Engineer: The site on this bacterial copper-binding protein is mostly beta strand, with greasy and polar side chains intermingled and charged loops nearby. How does a nanobody cover such a surface without stranding polar groups away from water?

The target: MADGPVATGKTVSVPATTSGSKTLHVKMESTKFVPDEVTVETGTTIIWVNEDTVKHNVTSSDGSFQSEDLVKGGAYSFTFREPGTYEYTCTLHPPGMKGTVIVED

The starting nanobody: QVQLVESGGGLVQPGGSLRLSCAASGSISNFPAVGWYRQAPGEQRESVASMFVFGKYYYADSVKGRFTISRDNAKNTVALQMNSLKPEDTAVYYCHALGLEGDGSRNYWGQGTQVTVSS

This is the structural model for those sequences.
Amino acid sequence: MADGPVATGKTVSVPATTSGSKTLHVKMESTKFVPDEVTVETGTTIIWVNEDTVKHNVTSSDGSFQSEDLVKGGAYSFTFREPGTYEYTCTLHPPGMKGTVIVED
Amino acid sequence: QVQLVESGGGLVQPGGSLRLSCAASGSISNFPAVGWYRQAPGEQRESVASMFVFGKYYYADSVKGRFTISRDNAKNTVALQMNSLKPEDTAVYYCHALGLEGDGSRNYWGQGTQVTVSS
């Protein structure tokens, strides 16, 4: 049927897609982060790109990363060097626009 | 620290072409994104085209098929080939690089080059 674990349209464990450098792309579209949950190794850089027509930002719950408000086509990146679970939101569209980065050794 | 300088703007008739170039004072080959934004009077700055370090490109819907972004890593330059220009493309065009600062990113901007499309 579907191509694997699609849980409620939001949570999917997606490994880093680049083989030589640990870089992962997360879209901001339809007032959601896509994917909205990712599991990556330490040293992974996540690049968020706003593909929505309204502004969005990436703001961590613990203050460890925060973007400016991004126009359509705008991007922000952060490199995760410490294991942990990092919850984040778009502060312009609470409470439904949120995501999680799980960083493993 | 990186400085960006644009060139290649000017006045062109509808249907014409221009090539913008952006020279970087240092290496930008590993920056998460490099690209071009534009701003028309009274409007917000918008992303026109970007190249991402993960190998993907972004083009605004309004320029797809007409504009092509490219880079020359040996010269530390980013170019925007603009074909089939329309009056709606009139704007100041800014070179942009999303660089690294600690674990996060930093925006670098050029001073801008005017593109005017008018008959």

Analyst: Every structure and outcome here comes from computation, not from an assay. Numbering runs sequentially along each chain, rather than by an antibody scheme. Initially, binder Phe52 and Phe54 in CDR2 cover target Val49, His25 and Ile47, while CDR3 runs along target residues Ala75 to Arg81. Each trial alters the reference, meaning the best design so far.

Engineer: Might the Leu98Ile + Leu100Phe variant be expected to bind more poorly?

Analyst: Yes, far poorer binding is expected. In CDR3, Leu98 rests on target Ala75 and Tyr76, and Leu100 grazes Ser77. The variant cannot be placed reliably, so neither the altered branching nor the added ring can be singled out.

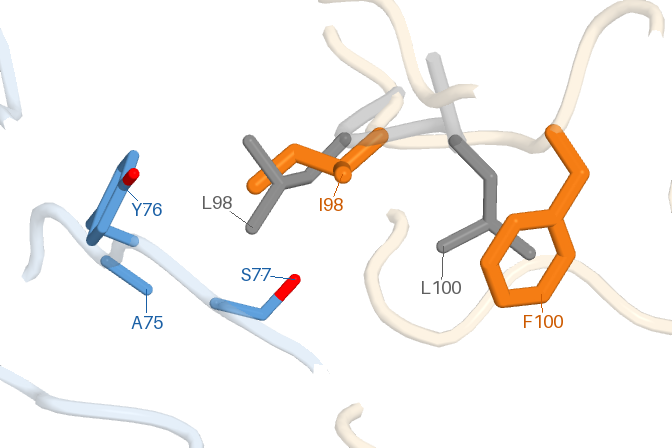
Leu98Ile + Leu100Phe laid onto the earlier pose near target Ala75, Tyr76 and Ser77, with old side chains gray, new ones orange and target residues blue. Throughout, dashed lines are the polar contacts of just the one model drawn; the text follows the consensus of the predictions, so the two can differ.

Engineer: Evaluate Leu100Lys + Gly104Asn: better, worse or equivalent?

Analyst: A better predicted binder, and the new reference. Both CDR3 positions previously only brushed the target. Now the pose shifts, Lys100 hydrogen-bonds to target Thr45, and Asn104 both hydrogen-bonds to and lies against target Tyr76. Polar partners plausibly suit these hydroxyl-bearing residues, though neither substitution is tested alone.

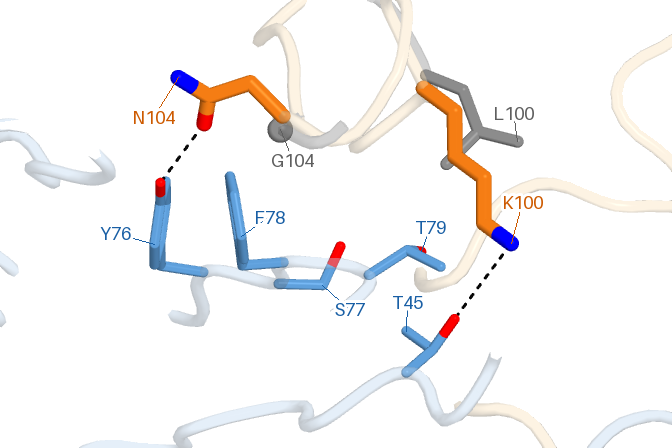
Leu100Lys + Gly104Asn near target Thr45, Tyr76 and Ser77.

Engineer: Would Asp103Met help or hurt?

Analyst: Hurt, by prediction. Methionine keeps this CDR3 position's backbone hydrogen bond with target Thr79 and still touches Phe78 and Arg81. Being uncharged, it loses the salt bridge to Arg81, the likely cost.

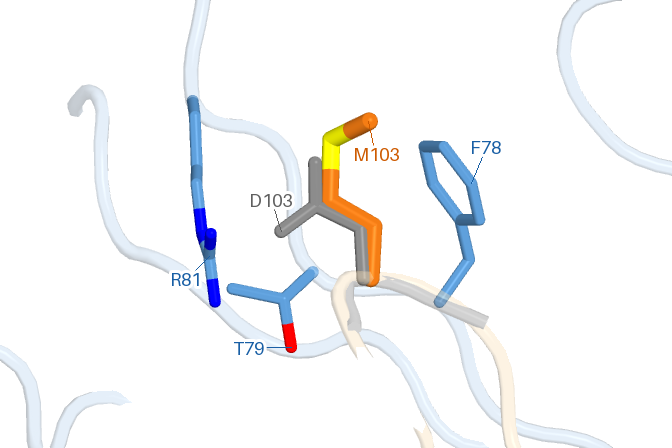
Asp103Met near target Phe78, Thr79 and Arg81.

Engineer: Might Pro32Ile be expected to weaken binding?

Analyst: No; it should bind better in the model, and becomes the reference. Either residue at this CDR1 position contacts target Ile47 and Ser77, so those contacts don't explain the gain. Replacing proline may let the neighbouring loop settle differently: binder Phe54 moves from target Thr23 onto His25 and Ile47.

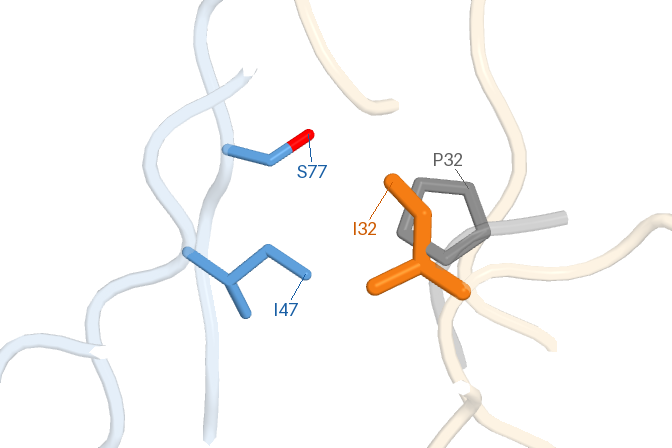
Pro32Ile near target Ile47 and Ser77.

Engineer: How does Tyr58Phe rate?

Analyst: About equivalent in predicted binding, so the reference stands. The CDR2 ring stays against target Lys72 and Gly73, losing only Met1. Its hydroxyl seems dispensable.

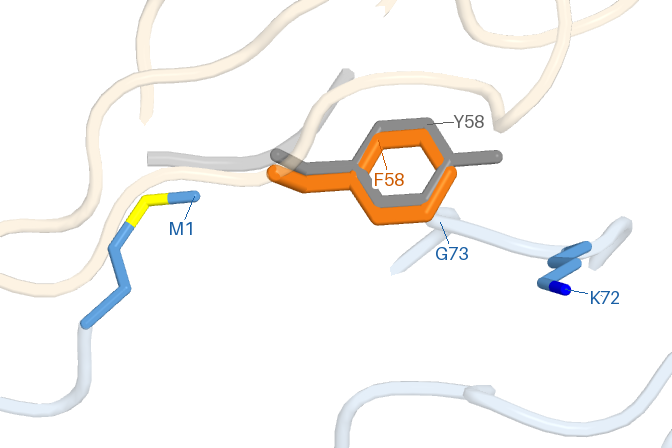
Tyr58Phe near target Met1, Lys72 and Gly73.

Engineer: Would Phe54Gln + Leu98Met help or hurt?

Analyst: It is predicted to hurt. Phe54 covers target Met1, His25, Ile47 and Val49, whereas glutamine leaves them and hydrogen-bonds to the backbone of Thr23. Met98 keeps target Ala75 and adds Tyr76. Uncovering the largely hydrophobic patch seems the likelier cause.

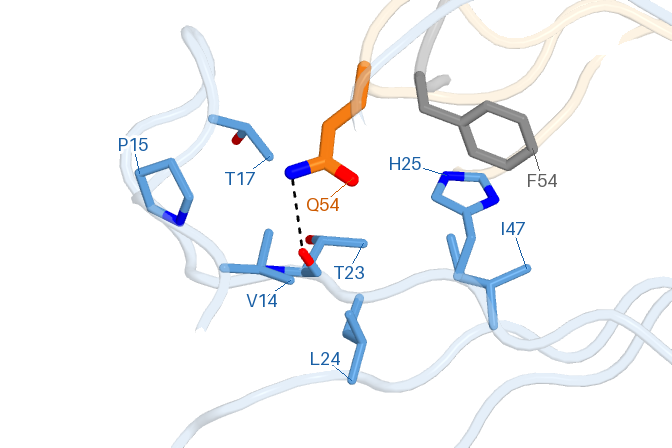
Phe54Gln near target Thr23, His25 and Ile47.

Engineer: Should we expect poorer binding from Val53Tyr?

Analyst: Yes, far poorer. Val53 in CDR2 only skims target Ile47. Tyrosine gains a hydrogen bond to target Thr23, but binder Phe52, Phe54 and Lys56 lose target Met1, Val49 and Asp3, respectively. The larger ring may unseat its neighbours.

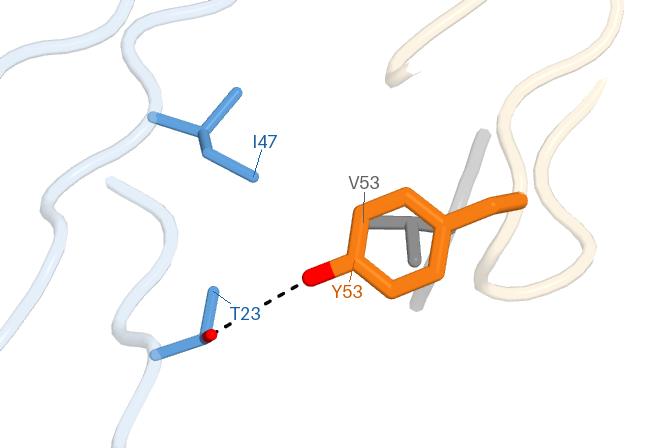
Val53Tyr near target Thr23 and Ile47.

Engineer: Evaluate Lys56Ser + Asn104Ser.

Analyst: A much worse predicted binder. Lys56 in CDR2 lies along target Ala2 to Gly4 and hydrogen-bonds to Asp3's backbone; serine makes only glancing contacts. Ser104 keeps the hydrogen bond to target Tyr76 but leaves Phe78. The pose shifts and binder Tyr58 loses target Lys72. Either shortened side chain could be responsible.

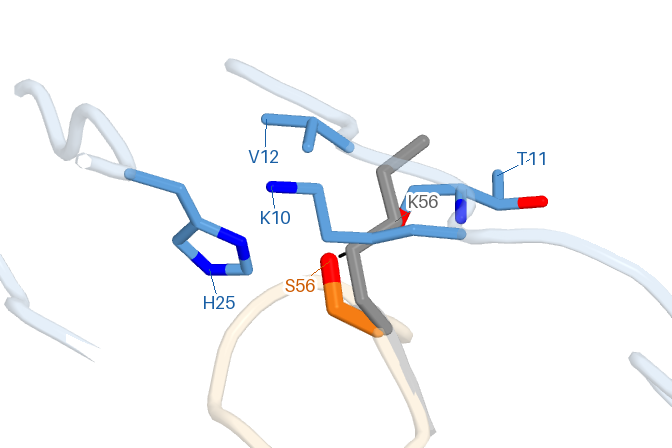
Lys56Ser near target Thr11, Val12 and His25, with the old binder laid onto the new pose.

Engineer: Does Phe52Ile + Asp103Trp help or hurt?

Analyst: It is predicted to hurt badly, and no credible pose emerges. The pair removes both the ring covering target Met1, Val49 and Ala75 and the charge paired with target Arg81. Either loss, or tryptophan's bulk, might matter.

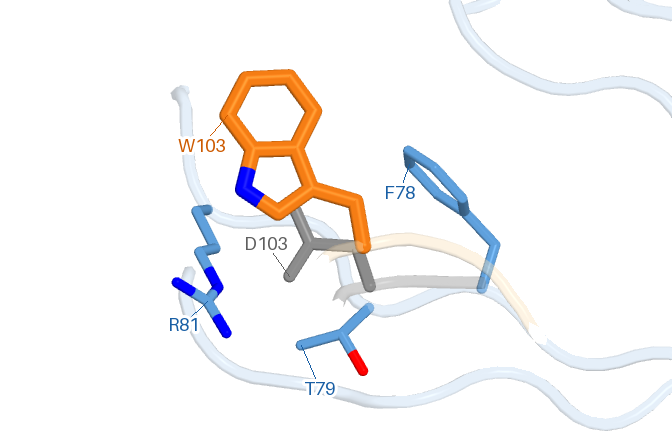
Asp103Trp near target Phe78, Thr79 and Arg81.

Engineer: Might Ile32Met + Tyr58Arg bind more poorly?

Analyst: Yes, a large drop is predicted. Met32 keeps target Ile47 but loses Ser77. Arg58 forms a salt bridge with target Glu51, yet puts positive charge beside Lys72. The shifted pose also brings binder Lys100 near target Arg81. Repulsion may outweigh the new bridge.

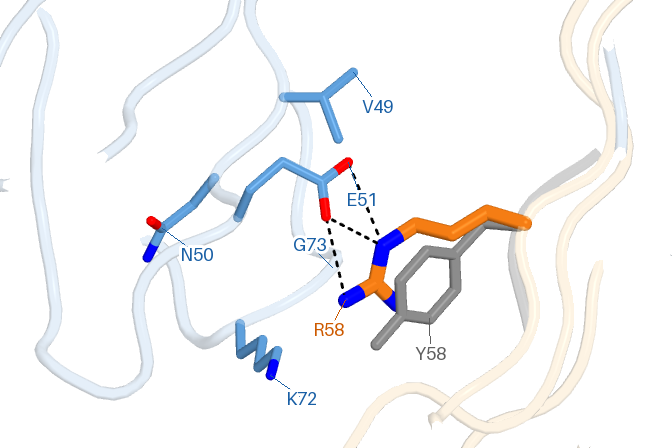
Tyr58Arg near target Glu51, Lys72 and Gly73, with the old binder laid onto the new pose.

Engineer: Is Phe54Leu + Leu98Ile better, worse or equivalent?

Analyst: Far worse in the predictions, with no dependable pose. Both residues stay hydrophobic, so the shapes fitting target His25, Ile47 and Val49 at position 54, and Ala75 at position 98, may matter. Leu98Ile also featured in the earlier collapse, which makes it suspect.

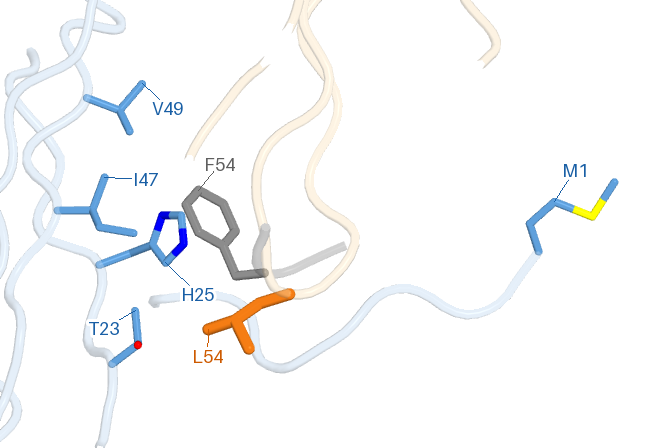
Phe54Leu near target His25, Ile47 and Val49.

Engineer: What would Lys56Met + Tyr57Ile do to the interaction?

Analyst: It should help, by prediction, and becomes the reference. Met56 gives up lysine's contacts with the target's N-terminus and settles against Glu51. Position 57, also in CDR2, goes from grazing target Met1 to no stable contact. These contacts don't readily explain the gain, but the N-terminus appears unnecessary.

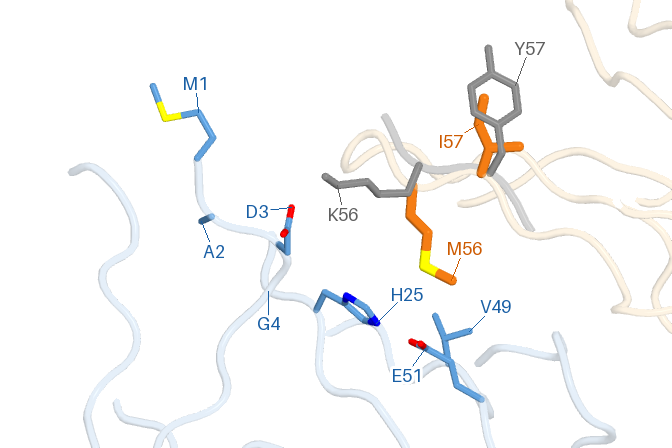
Lys56Met + Tyr57Ile near target Met1, Asp3 and Glu51.

Engineer: Might Asp103Glu + Asn107Lys be expected to bind more weakly?

Analyst: Yes, weaker binding is expected. Glu103 keeps the charge and the backbone bond to target Thr79, yet loses the Arg81 salt bridge as the pose shifts. In CDR3, Lys107 turns a faint contact with target Glu68 into a salt bridge, apparently without compensating. Aspartate's shorter reach may fit better.

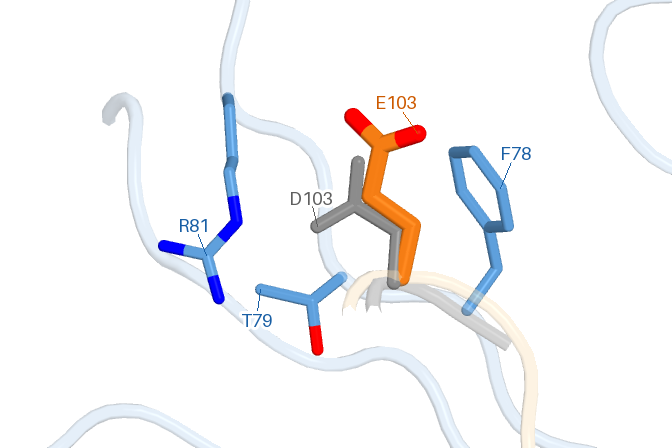
Asp103Glu near target Phe78, Thr79 and Arg81.

Engineer: How do you evaluate Phe52Asn + Met56Tyr?

Analyst: A far worse predicted binder, without a trustworthy pose. A polar amide is probably a poor replacement for the ring on target Val49 and Ala75, though tyrosine might also crowd methionine's place by target Glu51.

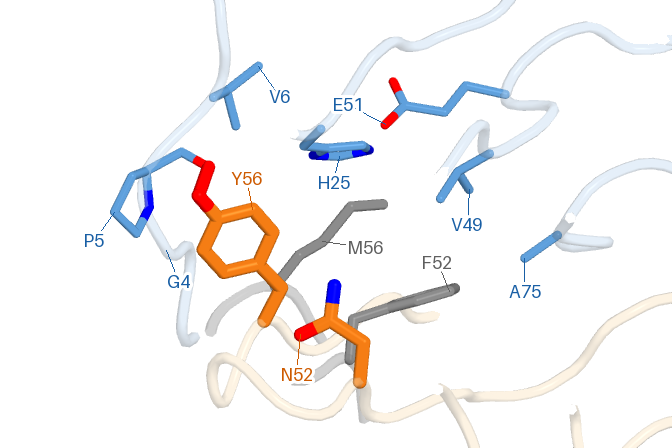
Phe52Asn + Met56Tyr near target Val49, Glu51 and Ala75.

Engineer: Would Tyr58Gln + Leu98Ile help or hurt?

Analyst: Hurt severely, the predictions say. The ring against target Lys72 and Gly73 is gone, the side chain on Ala75 is reshaped, and no convincing pose remains. Every Leu98Ile variant so far ends this way, perhaps because branching near the backbone fits poorly, but it never appears alone.

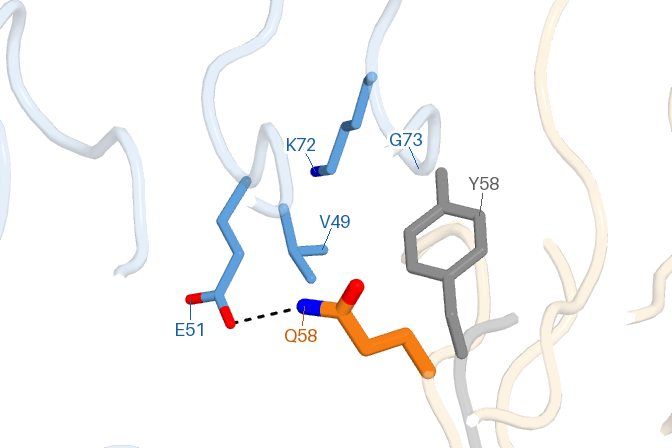
Tyr58Gln near target Glu51, Lys72 and Gly73.

Engineer: Is poorer binding expected from Ser105Arg?

Analyst: Yes, much poorer. Ser105 in CDR3 sits against target Ser77 and hydrogen-bonds to its backbone, including through its own backbone. With arginine the complex cannot be modelled confidently, suggesting that such close pairing leaves no room for a long, charged side chain.

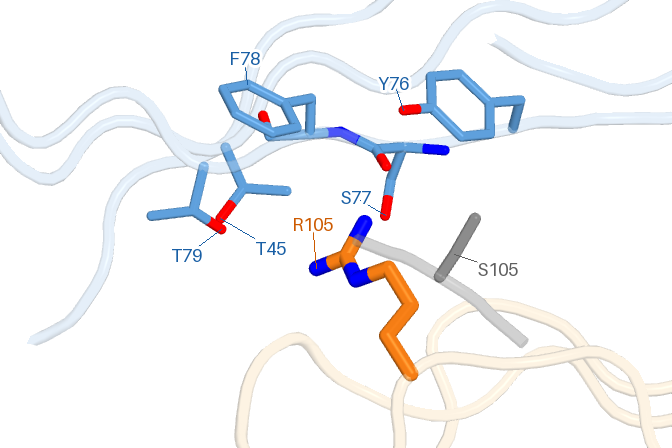
Ser105Arg laid onto the earlier pose near target Tyr76, Ser77 and Phe78.

Engineer: Evaluate Phe52Tyr + Lys100Asn.

Analyst: Roughly equivalent by prediction, and not carried forward. Tyr52 still covers target Val49 and Ala75, adding a hydrogen bond to Gly73's backbone. Asn100 keeps the hydrogen bond to target Thr45, so positive charge seems unnecessary there.

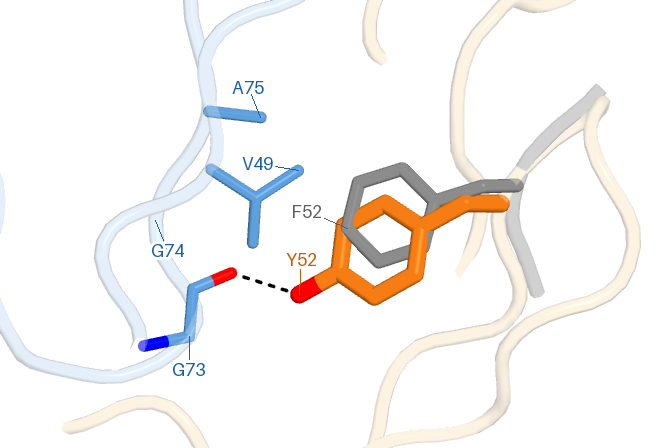
Phe52Tyr near target Val49, Gly73 and Ala75.

Engineer: Would Tyr58Phe + Lys100Leu help or hurt?

Analyst: Neither, really; predicted binding is similar and the reference stays. Phe58 holds target Lys72 and Gly73, while Leu100 loses the hydrogen bond to target Thr45. That bond therefore looks optional, hinting that Asn104 mattered more in the earlier paired gain.

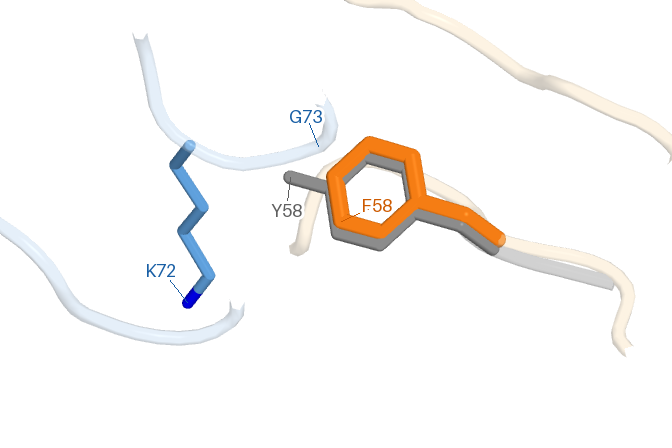
Tyr58Phe near target Lys72 and Gly73.

Engineer: Might Phe52Tyr + Phe54Glu bind more poorly?

Analyst: Yes, far poorer binding is predicted. Glu54 hydrogen-bonds to target His25 but abandons Ile47 and Val49, and Tyr52 slides from Ala75 toward that patch. In the shifted pose, binder Asp61 loses its salt bridge to target Lys72. Since Tyr52 is tolerated in another pairing, glutamate is the likelier cause.

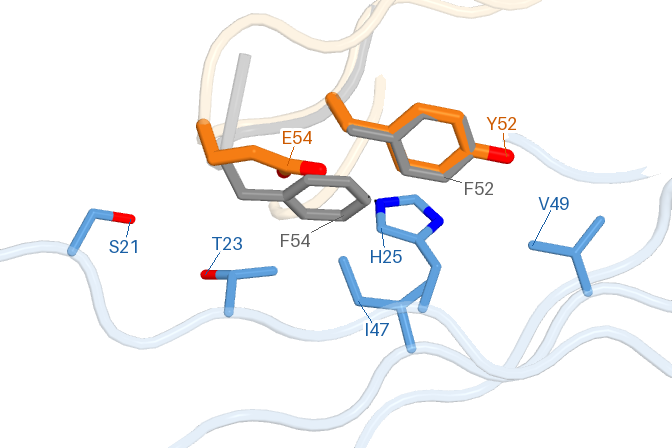
Phe52Tyr + Phe54Glu near target His25, Ile47 and Val49, with the old binder laid onto the new pose.

Engineer: Which design is best overall?

Analyst: The one carrying Pro32Ile + Lys56Met + Tyr57Ile + Leu100Lys + Gly104Asn. It has a confidently modelled interface and is predicted to bind far better than the start.

Its sequence: QVQLVESGGGLVQPGGSLRLSCAASGSISNFIAVGWYRQAPGEQRESVASMFVFGMIYYADSVKGRFTISRDNAKNTVALQMNSLKPEDTAVYYCHALGKEGDNSRNYWGQGTQVTVSS

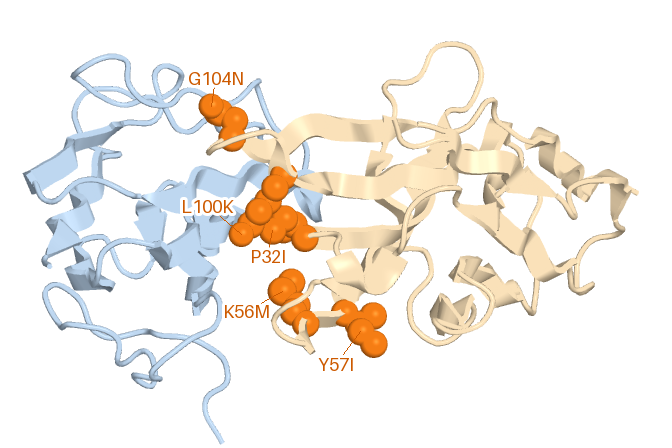
The whole final complex, target pale blue and binder pale orange, with side chains that differ from the start as orange spheres.

Engineer: So what does this target want from a binder?

Analyst: The predictions favor hydrophobic cover over target His25, Ile47, Val49 and Ala75, supplied by binder Ile32, Phe54, Leu98 and an aromatic ring at 52. They favor another ring at binder position 58, against target Lys72 and Gly73, with framework Asp61 pairing with that lysine. Binder Met56 rests on target Glu51.

Along the target's Tyr76 to Arg81 stretch, they favor a small Ser105 for backbone pairing, Asn104 for a hydrogen bond, and Asp103 for the Arg81 salt bridge. Binder position 100 tolerates lysine, asparagine or leucine.

They disfavor bulky replacements at binder positions 53 and 105 and, on evidence from paired substitutions, polar residues at 54, nonaromatic ones at 52 or 58, isoleucine at 98, and positive charge beside target Lys72. A new hydrogen bond or salt bridge is unlikely to pay if it displaces these existing contacts.